The target was human Toll-like receptor 5 (TLR5).

Target sequence: YKYDAYLCFSSKDFTWVQNALLKHLDTQYSDQNRFNLCFEERDFVPGENRIANIQDAIWNSRKIVCLVSRHFLRDGWCLEAFSYAQGRCLSDLNSALIMVVVGSLSQYQLMKHQSIRGFVQKQQYLRWPEDLQDVGWFLHKLSQQI

Starting nanobody, numbered sequentially rather than by an antibody scheme: EVQLVESGGGLVQPGGSLRLSCAASGFTFSDYHMGWFRQAPGQEREFVALITMSGGTTLYSDSAKGRFTISRDNAKNTVYLQMNSLKPEDTGVYFCAAVEQMWDAEQEYDYWGQGTQVTVSS

Predicted structure:
Amino acid sequence: YKYDAYLCFSSKDFTWVQNALLKHLDTQYSDQNRFNLCFEERDFVPGENRIANIQDAIWNSRKIVCLVSRHFLRDGWCLEAFSYAQGRCLSDLNSALIMVVVGSLSQYQLMKHQSIRGFVQKQQYLRWPEDLQDVGWFLHKLSQQI
Amino acid sequence: EVQLVESGGGLVQPGGSLRLSCAASGFTFSDYHMGWFRQAPGQEREFVALITMSGGTTLYSDSAKGRFTISRDNAKNTVYLQMNSLKPEDTGVYFCAAVEQMWDAEQEYDYWGQGTQVTVSS
């Protein structure tokens, strides 16, 4: 695989993704970080078809990390990417798709979205912690799953 | 339109107490973490206290610990800062702030109030 993980997130969440995840996980942010990550704002080819870029990112990445926020759930491209990544996991091997819930989203609110409903029902997701003291533990848990 | 309106500031003697309030409107208050910051003249704005959206966790700066208490009332869309044992170095403009997605208590917040003046002097 070209990448350890593709990070799929809404562009409205980019500042959070950069500060919460990329600075701690991505090798291009620090040589002390562990993972070669892929995300749209840096790694997509300008001018190419967006669907082609998403499909390439999913197939060239060992893991797919979907950062599910309110912005993610309102973004049709993010939901299409989730569905496509889910299809890859079903057709190939064990789940390569890691779901992370970010923000104030109850299980009831998450269950309204057909694309993610299977993961929500099985509680197959991580949740970004409210308590900042737990962020280090969260990053360790996420790193173990990548 | 999002608004954060602070009140309760004033002049107080050292050792005194004040209670600040911040009334929020224009967003779903229970979906936001709330913080208090302060700024003395010529200084950078500094973190004072944070309360998470659920109210289950609070965090304080070293200077606020043991003297200040943050709380929230989601029914009134209001966050409070109870300030006890006030010192002259607590003097400054106190700002209420709100953020939906948090990674650091001292990050830039999504919304800011206009501030309320607190002056501690004899």
């Amino acid at each position: 695989y070209k990448y350890d993980a593709y990070l799929c997130f809404s562009s409205k969440d980019f500042t959070w993704v950069q500060n919460a995840l990329l600075k701690h996980l991505d090798t291009q942010y620090s040589d002390q970080n562990r993972f070669n990550l892929c995300f749209e704002e840096r790694d997509f080819v300008p001018g190419e078809n967006r669907i082609a870029n998403i499909q390439d990112a999913i197939w060239n990445s060992r893991k797919i990390v979907c950062l599910v926020s309110r912005h993610f759930l309102r973004d049709g491209w993010c939901l299409e990417a989730f569905s496509y990544a889910q299809g890859r996991c079903l057709s190939d091997l064990n789940s390569a798709l890691i779901m992370v819930v970010v923000g104030s989203l109850s299980q009831y609110q998450l269950m309204k979205h057909q694309s993610i409903r299977g993961f929500v029902q099985k509680q197959q997701y991580l949740r970004w912690p409210e308590d900042l003291q737990d962020v280090g533990w969260f990053l360790h848990k996420l790193s173990q799953q990548i | 339109e999002v608004q954060l309106v602070e009140s309760g500031g004033g002049l107080v003697q050292p050792g005194g107490s004040l209670r600040l309030s911040c009334a929020a409107s224009g967003f779903t208050f229970s979906d936001y973490h709330m913080g208090w910051f302060r700024q003395a003249p010529g200084q950078e704005r500094e973190f004072v206290a944070l309360i998470t959206m659920s109210g289950g966790t609070t965090l304080y700066s070293d200077s606020a610990k043991g003297r200040f208490t943050i709380s929230r009332d989601n029914a009134k869309n209001t966050v409070y800062l109870q300030m006890n044992s006030l010192k002259p170095e607590d003097t400054g403009v106190y700002f209420c702030a709100a953020v939906e997605q948090m990674w650091d208590a001292e990050q830039e917040y999504d919304y800011w109030g206009q501030g309320t003046q607190v002056t501690v002097s004899s």

Nothing was measured: all structures were predicted, and every statement about binding was inferred from them.

## Round 1: M102->F

The replacement M102->F, in the binder's CDR3, was predicted to destabilize the complex severely. M102 had rested against target L132 while its backbone hydrogen-bonded to target W128. With phenylalanine, the nanobody could not be placed reliably, possibly because a rigid ring did not fit where a flexible chain had. The starting design remained the parent sequence.

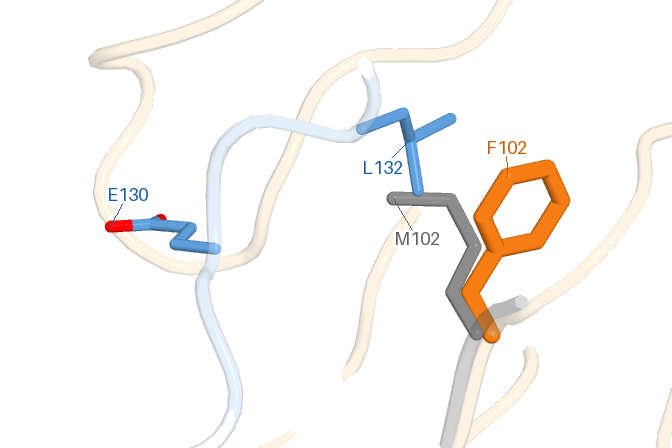
M102->F beside target E130 and L132, with the old side chain in gray, the new one in orange and target residues in blue. The close-ups each come from a single predicted structure, whose polar contacts are dashed; the text goes by what most predictions agree on, which may be fewer bonds.

## Round 2: W103->H

W103->H, at the next CDR3 position, ranked far lower than the parent sequence. The tryptophan had covered a helical patch formed by target T15, W16, N19 and A20, whereas the histidine variant had no well-defined binding mode. The smaller, more polar ring probably offered this patch too little hydrophobic surface. The replacement was discarded.

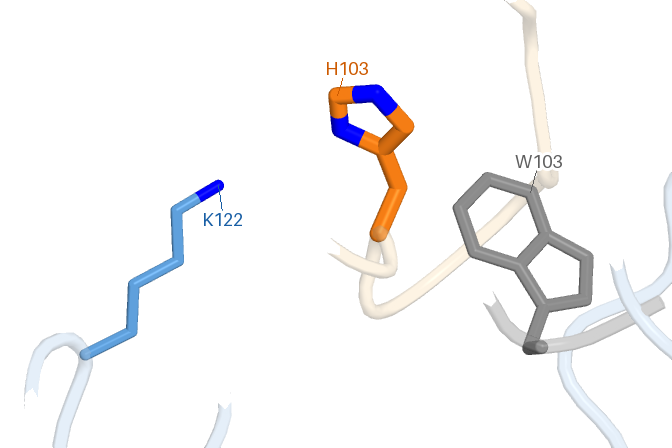
W103->H with target K122, the old binder overlaid on the new pose.

## Round 3: W103->Y

Predicted affinity was higher with W103->Y, which entered the parent sequence. Tyrosine gave up the contact with target T15 but stayed against W16, N19 and A20, and in this model it hydrogen-bonded to N19. Its six-membered ring may have fitted the helix better than the bulkier indole, so the gain need not have come from the hydrogen bond.

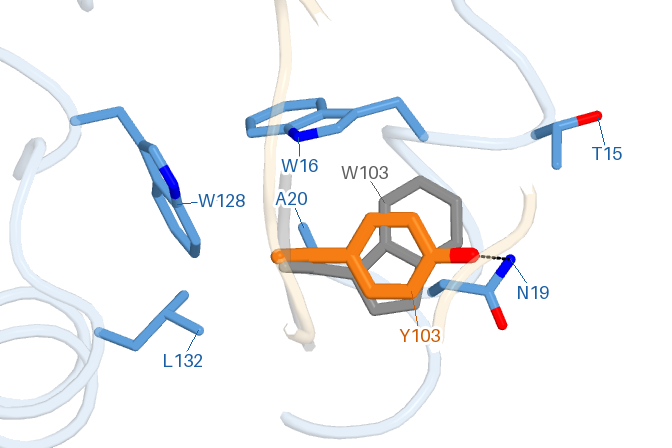
W103->Y among target T15, W16, N19, A20, W128 and L132.

## Round 4: T52->K

In CDR2, T52->K came out far behind in the prediction and was dropped. T52 had touched and hydrogen-bonded to target E130. Lysine still lay against E130, bonded to its backbone and formed a salt bridge with target D131. Elsewhere, however, binder D31 lost its hydrogen bond and packing with target S104, and the backbone of binder S54 no longer bonded to E130. Accommodating the long side chain apparently cost more than the new charge pair returned.

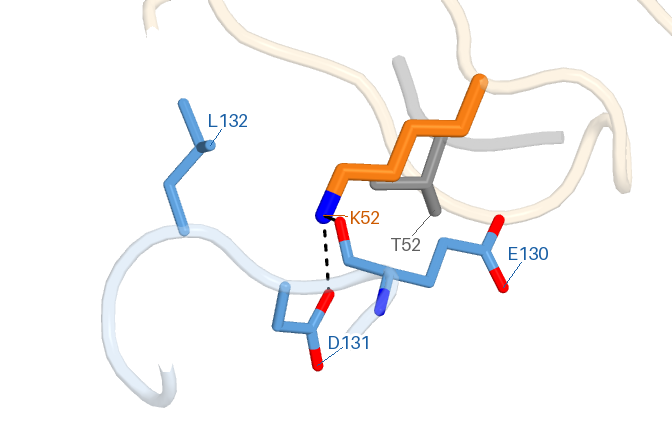
T52->K near target E130, D131 and L132.

## Round 5: T52->A

T52->A left predicted affinity essentially unchanged. Alanine still touched target E130 but could not replace the threonine's hydrogen bond. Bonds from the binder's S54 backbone to E130 and from its T57 to target D131 also disappeared. Tolerance of these losses suggested that compact size mattered more here than the hydroxyl. The parent sequence kept T52.

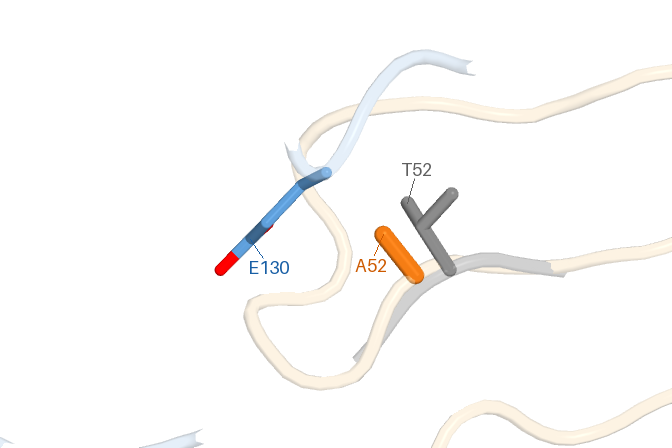
T52->A next to target E130.

## Round 6: Q101->F

The CDR3 replacement Q101->F was predicted to stabilize the complex and was carried forward. Glutamine had hydrogen-bonded to target D13 and contacted W16 and V102. Phenylalanine lost that bond but kept the packing and extended it to target S69 and G103. Filling this partly hydrophobic site with a ring seemed to outweigh the polar interaction.

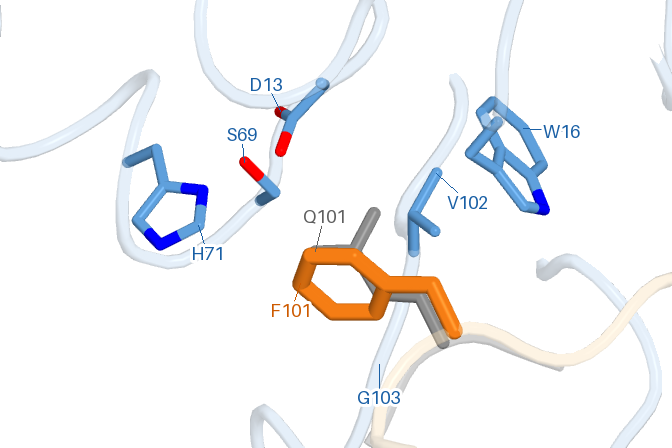
Q101->F among target D13, W16, S69, H71, V102 and G103.

## Round 7: M53->F

With M53->F in CDR2, the design ranked higher and became the parent sequence. Methionine had lain against target S104 and E130, and phenylalanine reached G103 as well. Glycine leaves the backbone accessible to a flat ring, which may explain the gain. It came even though binder H33 loosened its contact with E130 and binder T57 lost its hydrogen bond to target D131.

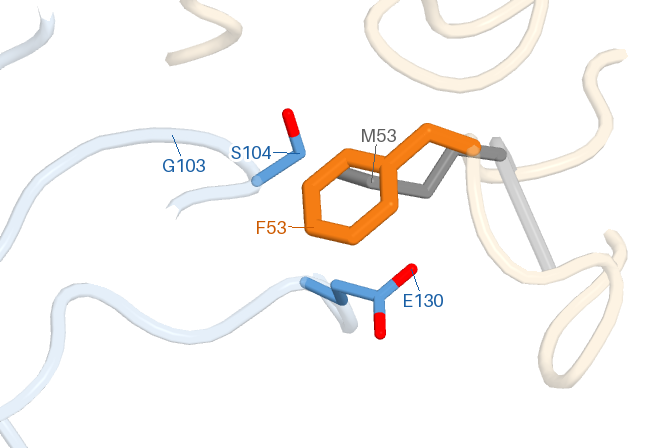
M53->F beside target G103, S104 and E130.

## Round 8: H33->N

Predicted affinity was slightly lower after H33->N in CDR1, so H33 stayed. Histidine had only grazed target E130, and asparagine made no persistent contact with the target. Binder E100 exchanged its salt bridge with target R70 for a hydrogen bond to H71, while binder F101 gained contact with target D13. The small penalty may therefore have been indirect, arising from the lost charge pair.

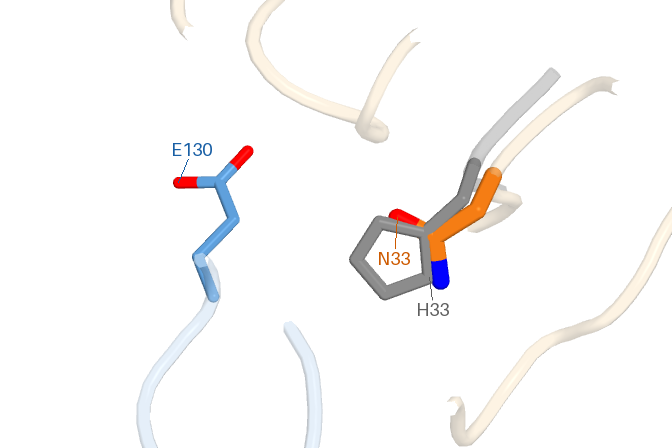
H33->N shown with target E130.

## Round 9: Y103->N

Y103->N, in CDR3, fell far behind the parent sequence in the prediction and was not kept. Tyrosine had covered target W16, N19 and A20, but with asparagine no dependable arrangement of the complex emerged. As with histidine, a smaller polar side chain appeared unable to anchor the loop on this helix.

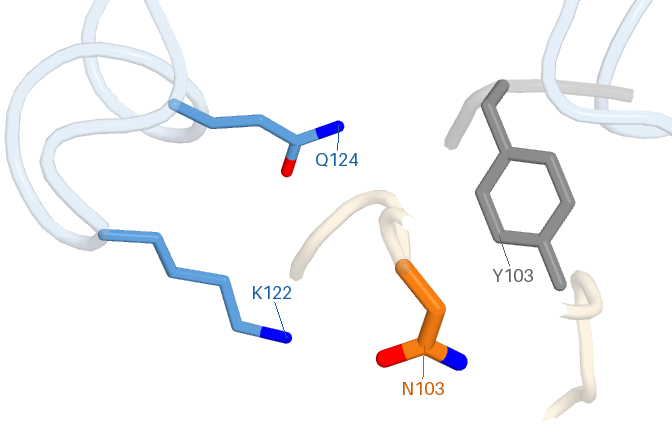
Y103->N with target K122 and Q124, the old binder overlaid on the new pose.

## Round 10: H33->W

H33->W, in CDR1, ranked lower than the parent sequence and was set aside. Where histidine had hardly reached target E130, tryptophan pressed against both E130 and L132. Binder T57 also gained contact with E130, and the backbone of binder M102 bonded to target W16. However, binder T52 and the S54 backbone lost their hydrogen bonds to E130, suggesting that the large ring disturbed the fit of CDR2 around this glutamate.

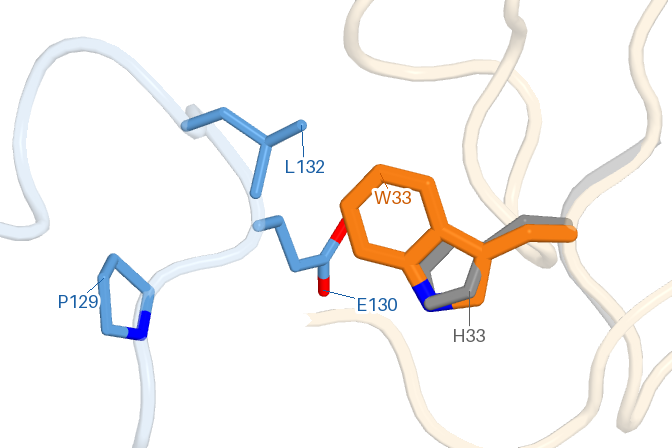
H33->W near target P129, E130 and L132.

## Round 11: T57->S and F101->Y

T57->S in CDR2 and F101->Y in CDR3 together came out slightly ahead in the prediction, and both joined the parent sequence. Serine kept the threonine's contact with target D131 and added a hydrogen bond to it. Tyrosine preserved the ring's packing against target W16, S69, H71, V102 and G103 and bonded to the backbone of R70. The backbone of binder M102 also gained a bond to W16. Adding polar contacts without losing packing plausibly helped, but neither replacement was tested alone.

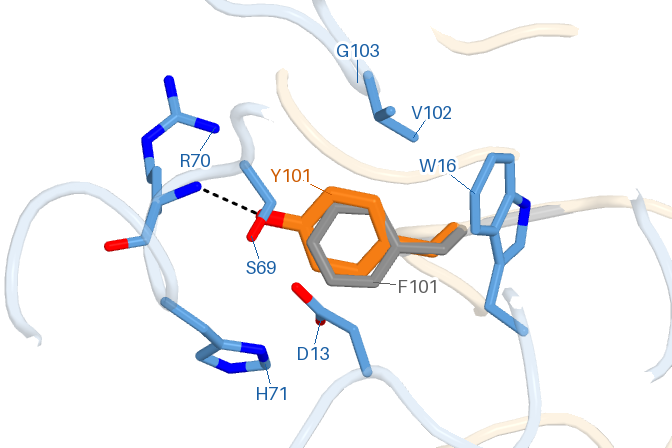
F101->Y among target D13, W16, S69, R70, H71, V102 and G103.

## Round 12: Y103->F

Y103->F ranked about level with the parent sequence, which retained Y103. Both rings lay against target W16, N19 and A20, and the tyrosine's earlier hydrogen bond to N19 was already absent from the parent's model. This pointed to the aromatic ring, rather than the hydroxyl, as the important feature at this CDR3 position.

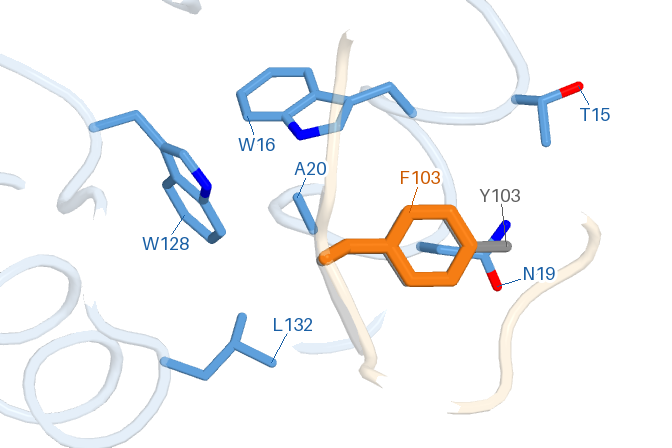
Y103->F beside target T15, W16, N19, A20, W128 and L132.

## Round 13: L59->W

The CDR2 replacement L59->W made no appreciable difference to predicted affinity and was not adopted. Leucine had only brushed target L132 and Q133, whereas tryptophan settled against both. Meanwhile, binder D31 lost its packing with target S104, and binder F53 lost its contact with target G103 and its backbone bond to E130. The gains and losses may have cancelled.

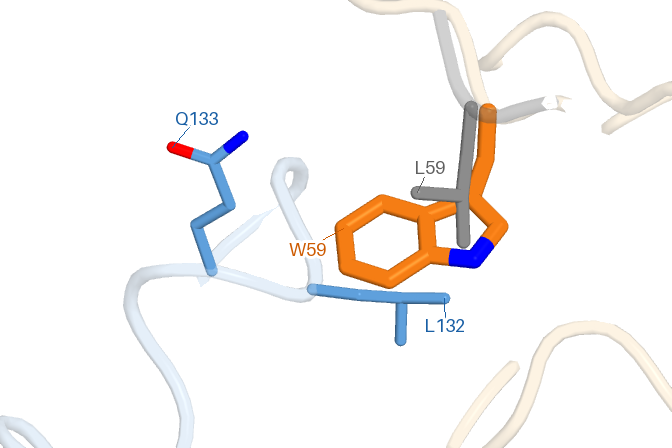
L59->W next to target L132 and Q133.

## Round 14: S54->Y

S54->Y, also in CDR2, was predicted to destabilize the complex. Serine had hydrogen-bonded to target E130 through both backbone and side chain. Tyrosine kept the backbone bond but offered only packing in place of the other. Binder F53 also lost its backbone bond to E130, and binder D31 its packing with target S104. The larger residue probably held its hydroxyl too far out to engage the glutamate, and S54 was retained.

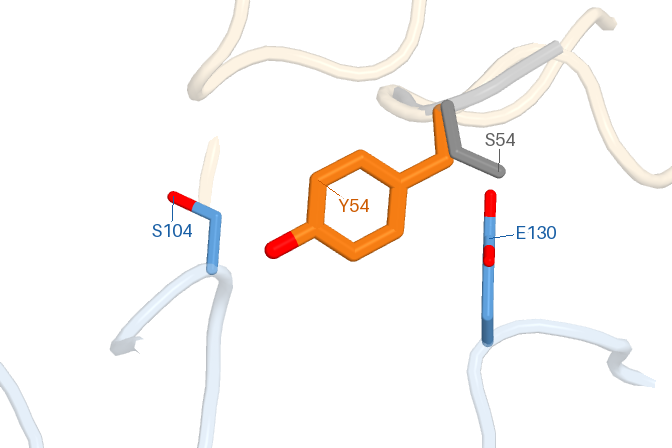
S54->Y near target S104 and E130.

## Final design and target preferences

The best design came from round 11 and ranked far higher than the start, with a confidently predicted interface. It carried M53->F, T57->S, Q101->Y (by way of phenylalanine) and W103->Y.

Final sequence: EVQLVESGGGLVQPGGSLRLSCAASGFTFSDYHMGWFRQAPGQEREFVALITFSGGSTLYSDSAKGRFTISRDNAKNTVYLQMNSLKPEDTGVYFCAAVEYMYDAEQEYDYWGQGTQVTVSS

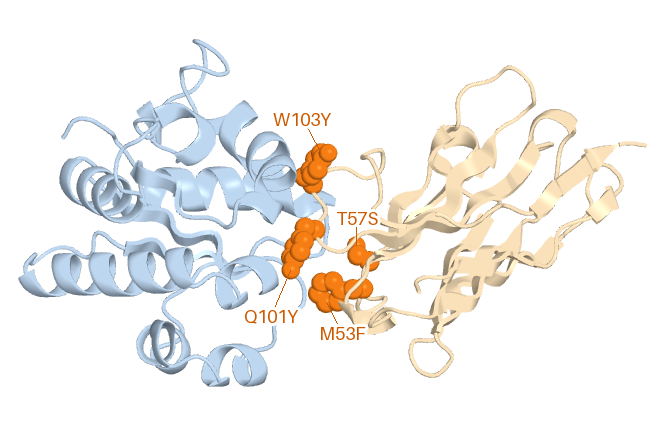
The whole final complex, with the target in pale blue, the binder in pale orange and side chains that differ from the start as orange spheres.

In the binder's CDR3, the predictions favored tyrosine or phenylalanine at 103, against target W16, N19 and A20, and another aromatic ring at 101, against target W16, S69, H71, V102 and G103. Between them, flexible methionine suited position 102 beside target L132.

In CDR2, they favored phenylalanine at 53 over target G103 and S104, with small residues around target E130 and D131: threonine or alanine at 52, serine at 54, and serine or threonine at 57. Binder D31 and E100 formed salt bridges with target R70, although neither was varied. Histidine was preferred at 33, while 59 accepted leucine or tryptophan.

The predictions disfavored smaller polar residues at 103, phenylalanine at 102, and long or bulky side chains at 33, 52 and 54, where new contacts came at the expense of existing hydrogen bonds to target E130.